# Substitutions in an antibody against a Dysgonomonas winged helix-turn-helix protein

The surface this antibody covered was largely helical, with exposed glutamates beside a tryptophan and a cysteine, and loops along its edge. It belongs to a winged helix-turn-helix domain-containing protein from Dysgonomonas. All structures and outcomes here are a model's predictions, and none was checked by experiment.

Target: MENFIRSNAENIWELLCERGQMTIRQIGEHTHCRDAIIFMSIGYLVKEDKINIEDKSGTLYFESRNTITEIYY

Starting antibody Fv: VH: EVQLVQSGAEVKKPGESLKISCQAFGYDLTSLRIEWIRQMPGQGLEWIGLIFINRLITNYNENFKGQATLSADKSSSTAYLQWSSLKASDTAMYFCARKPGGSVVDNWFAYWGQGTMVTVSS VL: DVVMTQTPLSLPVTPGEPASISCTSGQSLLYSPGNNRLHWYLQKPGQSPKLLIYKASNRFSGVPDRFSGSGSGTDFTLKISRVEAEDVGVYFCSQYTNMQTTFGQGTKLEIK

Modelled complex:
Amino acid sequence: MENFIRSNAENIWELLCERGQMTIRQIGEHTHCRDAIIFMSIGYLVKEDKINIEDKSGTLYFESRNTITEIYY
Amino acid sequence: EVQLVQSGAEVKKPGESLKISCQAFGYDLTSLRIEWIRQMPGQGLEWIGLIFINRLITNYNENFKGQATLSADKSSSTAYLQWSSLKASDTAMYFCARKPGGSVVDNWFAYWGQGTMVTVSS
Amino acid sequence: DVVMTQTPLSLPVTPGEPASISCTSGQSLLYSPGNNRLHWYLQKPGQSPKLLIYKASNRFSGVPDRFSGSGSGTDFTLKISRVEAEDVGVYFCSQYTNMQTTFGQGTKLEIK
């Protein structure tokens, strides 16, 4: 069970890195996980300091907390 | 077909910096992620890190933080590996590699560049 | 962070004989039923690594059926039913967790 939650959390983190900000519905559409599993996985990511959460008018938006690399000329 | 083409071989002295490139060709480049692996002579494979080219997001092997810097040029679908203050032990073949697109669960390296040999000697 | 242990590190084999390579992970690589984040590569002399087996047991396109992969969780095996001269090279297992890849040390297969 513990490994299952960690694995889903890692998939969600990667998905957010690739796609950018997403809602629970969008995460569910890409991962095919029930909301309960998604929220537990997000809890794991919060503990690991890998995710930002924004509440906009009652809707939660999730995005990765990663270092952005700039291009130097 | 998907191809990864790397810059040419380099000969360096200790203390110099390195910047090598990996350019992706083919279709389906909108979610491009390039990963870097090195192989010291006669040794195994060491994963350095990855970059999502379109979002400029990186993830590094902890052992190479402070030495390796990954960057990219989105318009040319090119990733760069920079290495600060080279040592003789950084002599290695440097590969870029790519996973299949379309799914985060497809996490195997299906496509590899030809490698860039970097020799660091006095 | 995940330790991958590969045995043996050197594997001299007589042509036509079977070969077996073991890969052990410090944590489970199973991410859903029947799906492991464990892959096998062959690097022939002077070449880039090339994918052999993905998700523990699936042969990649063009890979001969004498290669097979098995195992789940933490213990995995690559088997070659009858070794041929073209199979010479270094075999690597890899894992993927936490957006990071780790390779086993490699197994050098040689014809004796």

H: and L: mark the heavy and light chains, each numbered sequentially rather than by an antibody scheme. Residues without a prefix are the target's. Each step was compared with the reference, the best design up to then.

1. The L:S28D/L:Y96H/L:N98T variant was scored, and the predicted verdict was detrimental. In CDR-L3, L:Tyr96 had hydrogen-bonded to Glu14, and L:Asn98 to Glu10 and Lys50. Histidine and threonine kept none of these bonds, and L:Asp28 in CDR-L1 found no lasting partner. The antibody shifted and L:Arg37 lost its salt bridge to Glu10, suggesting that the polar contacts had held the light chain in place.

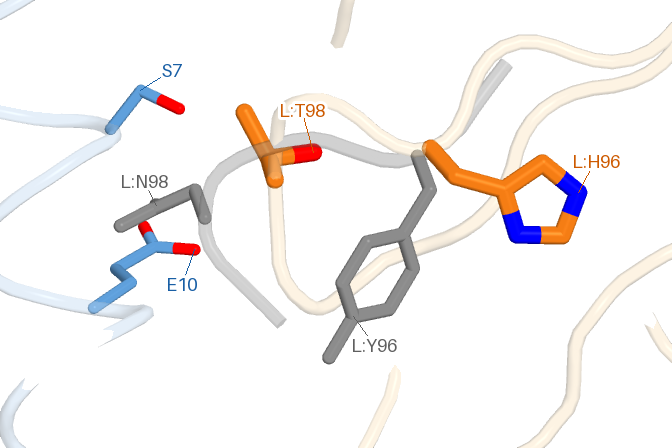
L:N98T and L:Y96H near Ser7 and Glu10, with the old binder laid onto the new pose, old side chains gray, new ones orange and target residues blue. Only one of the repeated predictions is pictured each time, with dashes for its possible hydrogen bonds; the description keeps to bonds found in a majority of the models.

2. Next came H:R33Y/H:R55W/L:N98S, and the predicted call was sharply reduced binding. H:Arg33 in CDR-H1 had formed a salt bridge with Glu14, which neutral tyrosine cannot do. H:Arg55 in CDR-H2 had bonded to the Cys17 backbone and lain along Glu18, Arg19 and Gly20, and L:Asn98 was replaced too. The model could not place this variant reliably, so the cause remained uncertain.

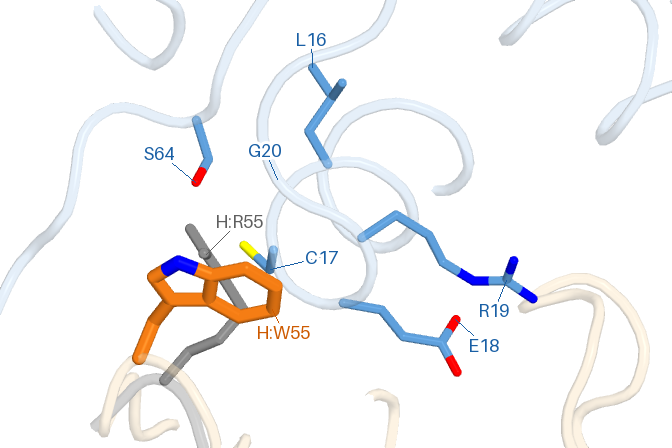
H:R55W beside target residues Leu16 to Gly20 and Ser64.

3. With H:L56R/H:V104I/L:R37V, the result was a far looser predicted binder than the reference. H:Leu56 had paired its backbone with Thr69, and H:Val104 in CDR-H3 had rested on Asn11, Glu14 and Leu15. L:Arg37 in CDR-L1 had bonded to Glu10 and Asn11, which valine's side chain cannot do. That loss was a plausible cause, but no dependable pose emerged to confirm it.

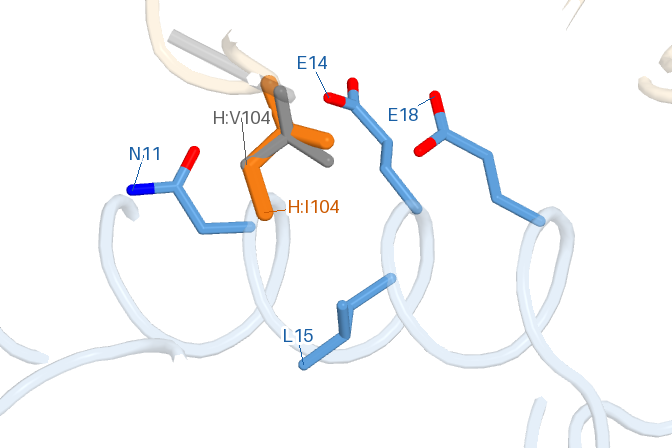
H:V104I with Asn11, Glu14, Leu15 and Glu18.

4. H:R33S/H:F52Y/L:N98F was tried, and binding dropped, per the model. Serine gave up the Glu14 salt bridge. In a shifted pose, H:Tyr52 added Trp13 to its neighbors Cys17 and Glu18, while L:Phe98 reached Arg6 and kept the backbone bond to Glu10 but lost Lys50. The extra aromatic packing apparently did not repay the missing polar contacts.

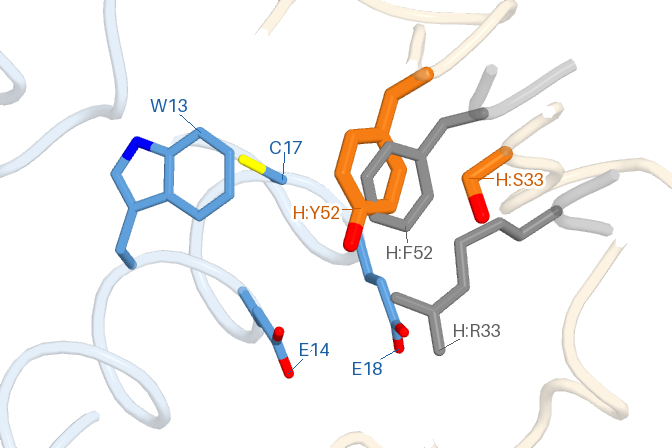
H:F52Y and H:R33S near Trp13, Glu14, Cys17 and Glu18.

5. Relative to the reference, H:I53L was predicted to bind about the same. Neither isoleucine nor leucine at this CDR-H2 position stayed in touch with the target, so the swap had little to alter. It was not kept.

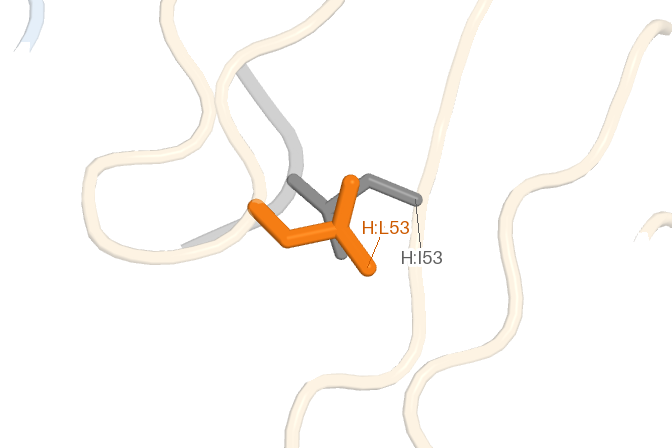
H:I53L, with no target residue near enough to draw.

6. What happened to predicted binding with H:R33E/L:L30Q/L:T97K was that it went down steeply. L:Leu30 had bonded to Asn3 through its backbone, and L:Thr97 had only grazed Glu10. Glutamate at H:33 put a negative charge where arginine had paired with Glu14. Repulsion was a reasonable guess, though the model found no trustworthy pose.

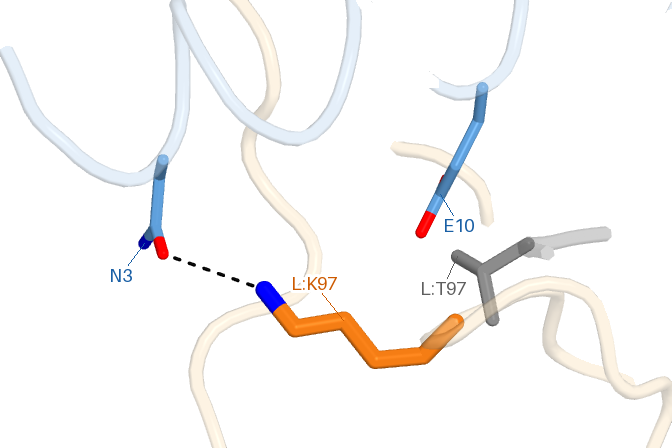
L:T97K near Asn3 and Glu10.

7. The L:Y31F variant was judged inconsequential for predicted binding. Tyrosine in CDR-L1 had brushed Phe4 and Ser7, whereas phenylalanine lay against Arg6 and Ser7 and made a backbone hydrogen bond to Ser7. The contacts did not explain why this brought no gain, and the reference stayed.

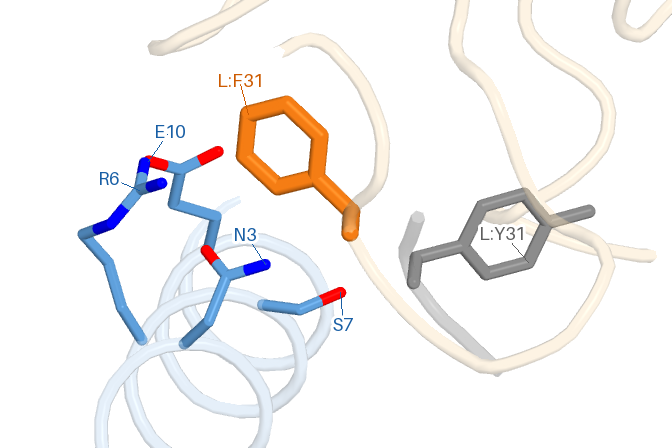
L:Y31F with Asn3, Arg6, Ser7 and Glu10.

8. For H:V105P/L:S28L/L:N98K, the predicted call was reduced binding. Proline settled against Asn11, but neighboring H:Val104 came away from Asn11, Glu14 and Leu15. L:Leu28, like serine, only skimmed Asn3. L:Lys98 kept the backbone bond to Glu10 and lost the bond to Lys50, a poor partner for another positive charge. Either loss could have contributed.

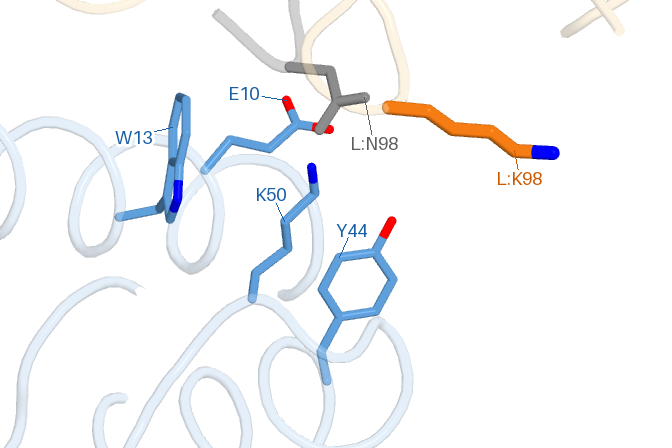
L:N98K near Glu10, Trp13, Tyr44 and Lys50.

9. H:L56G was evaluated, and the result was a tighter predicted binder than the reference. The backbone pairing with Thr69 survived, H:Ile57 gained packing on Ile68, and the H:Thr58 backbone formed hydrogen bonds with Asn66 and Thr67. Flexible and free of a side chain, glycine probably let CDR-H2 lie closer along the target's C-terminal tail. This became the reference.

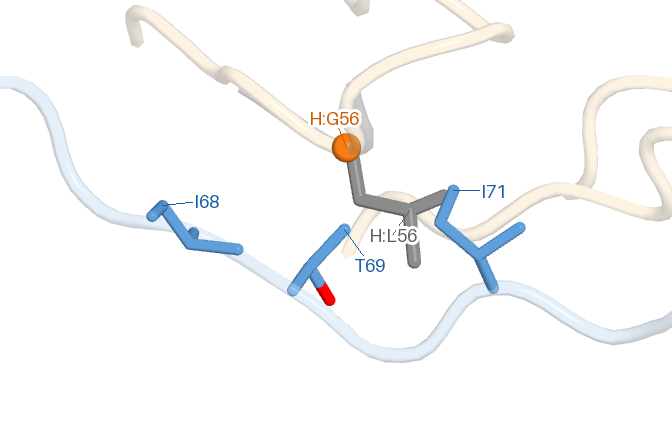
H:L56G beside Ile68, Thr69 and Ile71.

10. H:S31F/H:I53L/H:G102S was tried, and binding rose, per the model. In CDR-H1, phenylalanine traded serine's hydrogen bond to Glu18 for packing across Glu18 and Arg19, whose long side chains offer a ring some nonpolar surface. H:Leu53 only grazed Ile71, and H:Ser102 had no lasting contact. H:Asn54 gained a bond to the Glu18 backbone, while H:Arg55 let go of Cys17, Glu18 and Arg19. The ring was the likeliest contributor, though it was not tested alone. All three substitutions were carried forward.

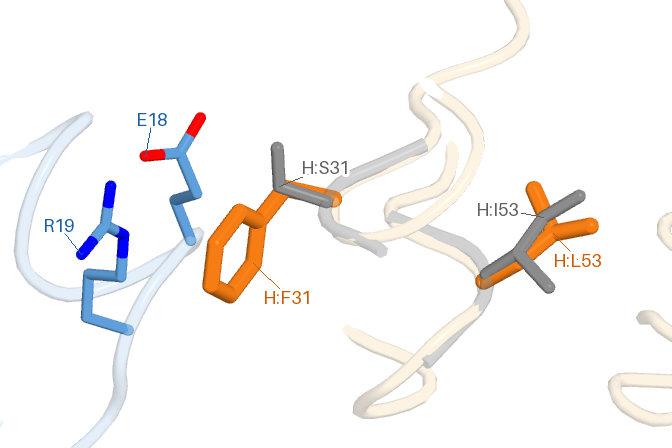
H:S31F and H:I53L with Glu18 and Arg19.

11. Relative to the new reference, H:F31S/H:G56S/L:T97S was predicted to bind worse. H:Ser31 scarcely reached Glu18, and L:Ser97 was as marginal near Glu10 as threonine had been. H:Ser56 lost the Thr69 pairing, and nearby contacts with Thr67 and Ile68 went too. Even a small side chain at H:56 may have disturbed the fit, although the ring at H:31 left at the same time.

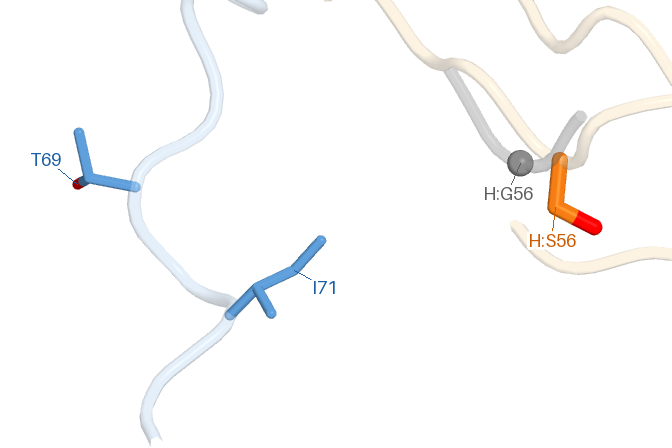
H:G56S near Thr69 and Ile71.

12. With H:G56L/L:T97L/L:M99F, predicted binding went down a long way. L:Met99 had sat on Trp13, Glu14 and Cys17. Phenylalanine kept Trp13 but otherwise met Glu10, Tyr44, Leu45, Glu48 and Lys50, while L:Leu97 stayed peripheral. The pose moved, and CDR-H2 lost contacts with Asn66, Ile68 and Thr69. Leucine at H:56 had paired with Thr69 in the starting design, so its return was probably not the whole explanation.

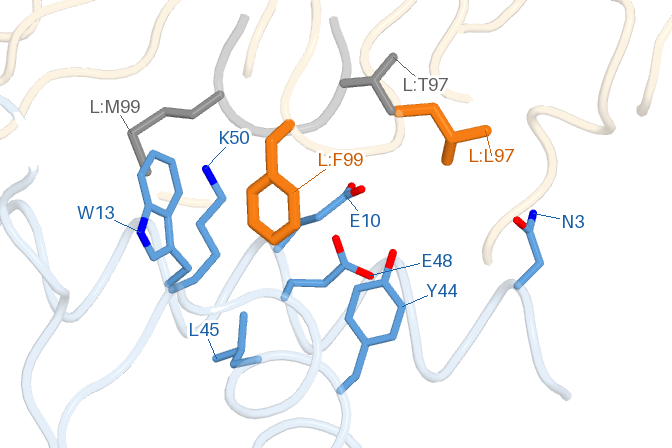
L:M99F and L:T97L with Asn3, Glu10, Trp13, Tyr44, Leu45, Glu48 and Lys50.

13. The H:F31L/L:L30F/L:R37L variant was scored, and the predicted verdict was strongly detrimental. H:Leu31 held Glu18 but not Arg19, and L:Phe30 made a backbone bond to Asn3. L:Leu37 merely brushed Ser7, abandoning arginine's bonds to Glu10 and Asn11. The antibody shifted and lost contacts with Ile68 and Thr69. As in step 3, a nonpolar residue at L:37 seemed ill suited to this polar patch.

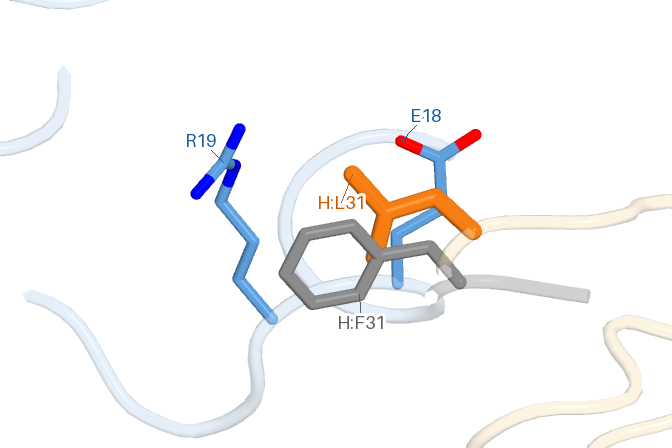
H:F31L beside Glu18 and Arg19.

14. For H:R33Y/H:I51S/H:N59Q, the predicted call was greatly reduced binding. In CDR-H2, H:Ile51 had leaned on Thr69, and H:Asn59 had lightly touched Trp13 and Asn66. Tyrosine again removed the charge facing Glu14, and serine offered less surface for packing. With no reliable pose, their shares could not be separated.

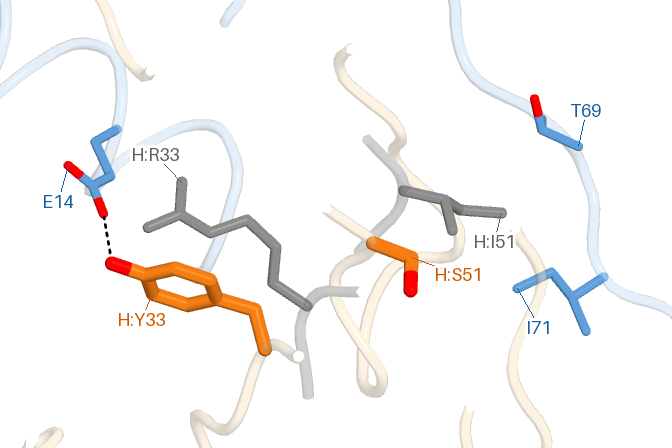
H:R33Y and H:I51S with Glu14, Thr69 and Ile71.

15. H:I57T/H:F109L/L:Y31F was evaluated, and the result was a tighter predicted binder than the reference. Threonine, branched like isoleucine but bearing a hydroxyl, kept the packing on Cys17, Asn66 and Ile68 and added a hydrogen bond to the Cys17 backbone. L:Phe31 spread from Ser7 to Arg6 and Glu10, H:109 stayed clear of the target, and H:Arg55 regained Glu18 and Arg19. Since L:Y31F alone had been neutral earlier, threonine was a plausible source of the gain, though an unproven one. All three were kept.

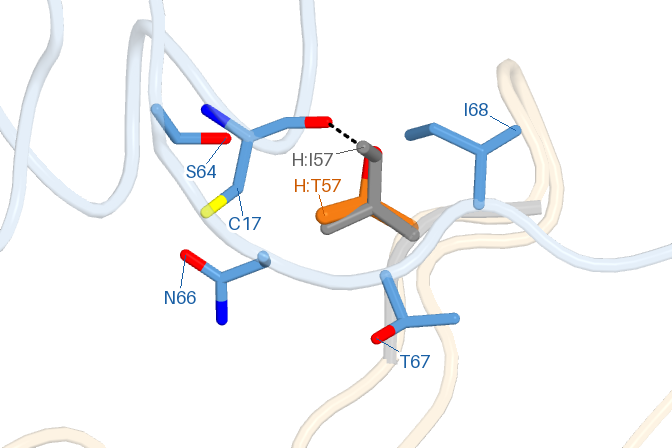
H:I57T with Cys17, Ser64, Asn66, Thr67 and Ile68.

The best design came from step 15 and carried H:S31F/H:I53L/H:L56G/H:I57T/H:G102S/H:F109L/L:Y31F. It was predicted to bind far better than the start, with a confidently modelled interface.

Final sequence: VH: EVQLVQSGAEVKKPGESLKISCQAFGYDLTFLRIEWIRQMPGQGLEWIGLIFLNRGTTNYNENFKGQATLSADKSSSTAYLQWSSLKASDTAMYFCARKPGSSVVDNWLAYWGQGTMVTVSS VL: DVVMTQTPLSLPVTPGEPASISCTSGQSLLFSPGNNRLHWYLQKPGQSPKLLIYKASNRFSGVPDRFSGSGSGTDFTLKISRVEAEDVGVYFCSQYTNMQTTFGQGTKLEIK

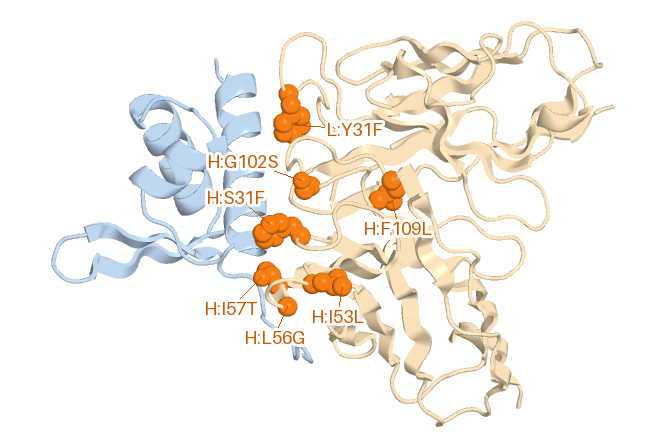
The final complex, target pale blue and binder pale orange, with side chains that differ from the start as orange spheres.

For this target, the predictions favored positive charges facing the helix's glutamates: H:Arg33 at Glu14 and L:Arg37 at Glu10. Around them, they favored hydrogen-bonding side chains, L:Tyr96 for Glu14 and L:Asn98 for Lys50. Nonpolar packing came from H:Val104 on Leu15, L:Met99 on Trp13, H:Phe52 on Cys17 and the H:Phe31 ring across Glu18 and Arg19.

Along the target's tail, they favored a close backbone fit, with glycine at H:56, the only substitution predicted to help on its own. Beside it, threonine at H:57 supplied both packing and a hydrogen bond, and H:Thr58 paired with Thr67. In the final model this contact ran into the framework, where the backbones of H:Ala72 and H:Lys74 bonded to Tyr72.

The predictions argued against replacing H:Arg33, L:Arg37 or L:Asn98, and against restoring a side chain at H:56. Every such variant fared worse, though each carried other substitutions too. Extra aromatic contacts did not improve predicted binding when they came with a shifted pose and the loss of these anchors.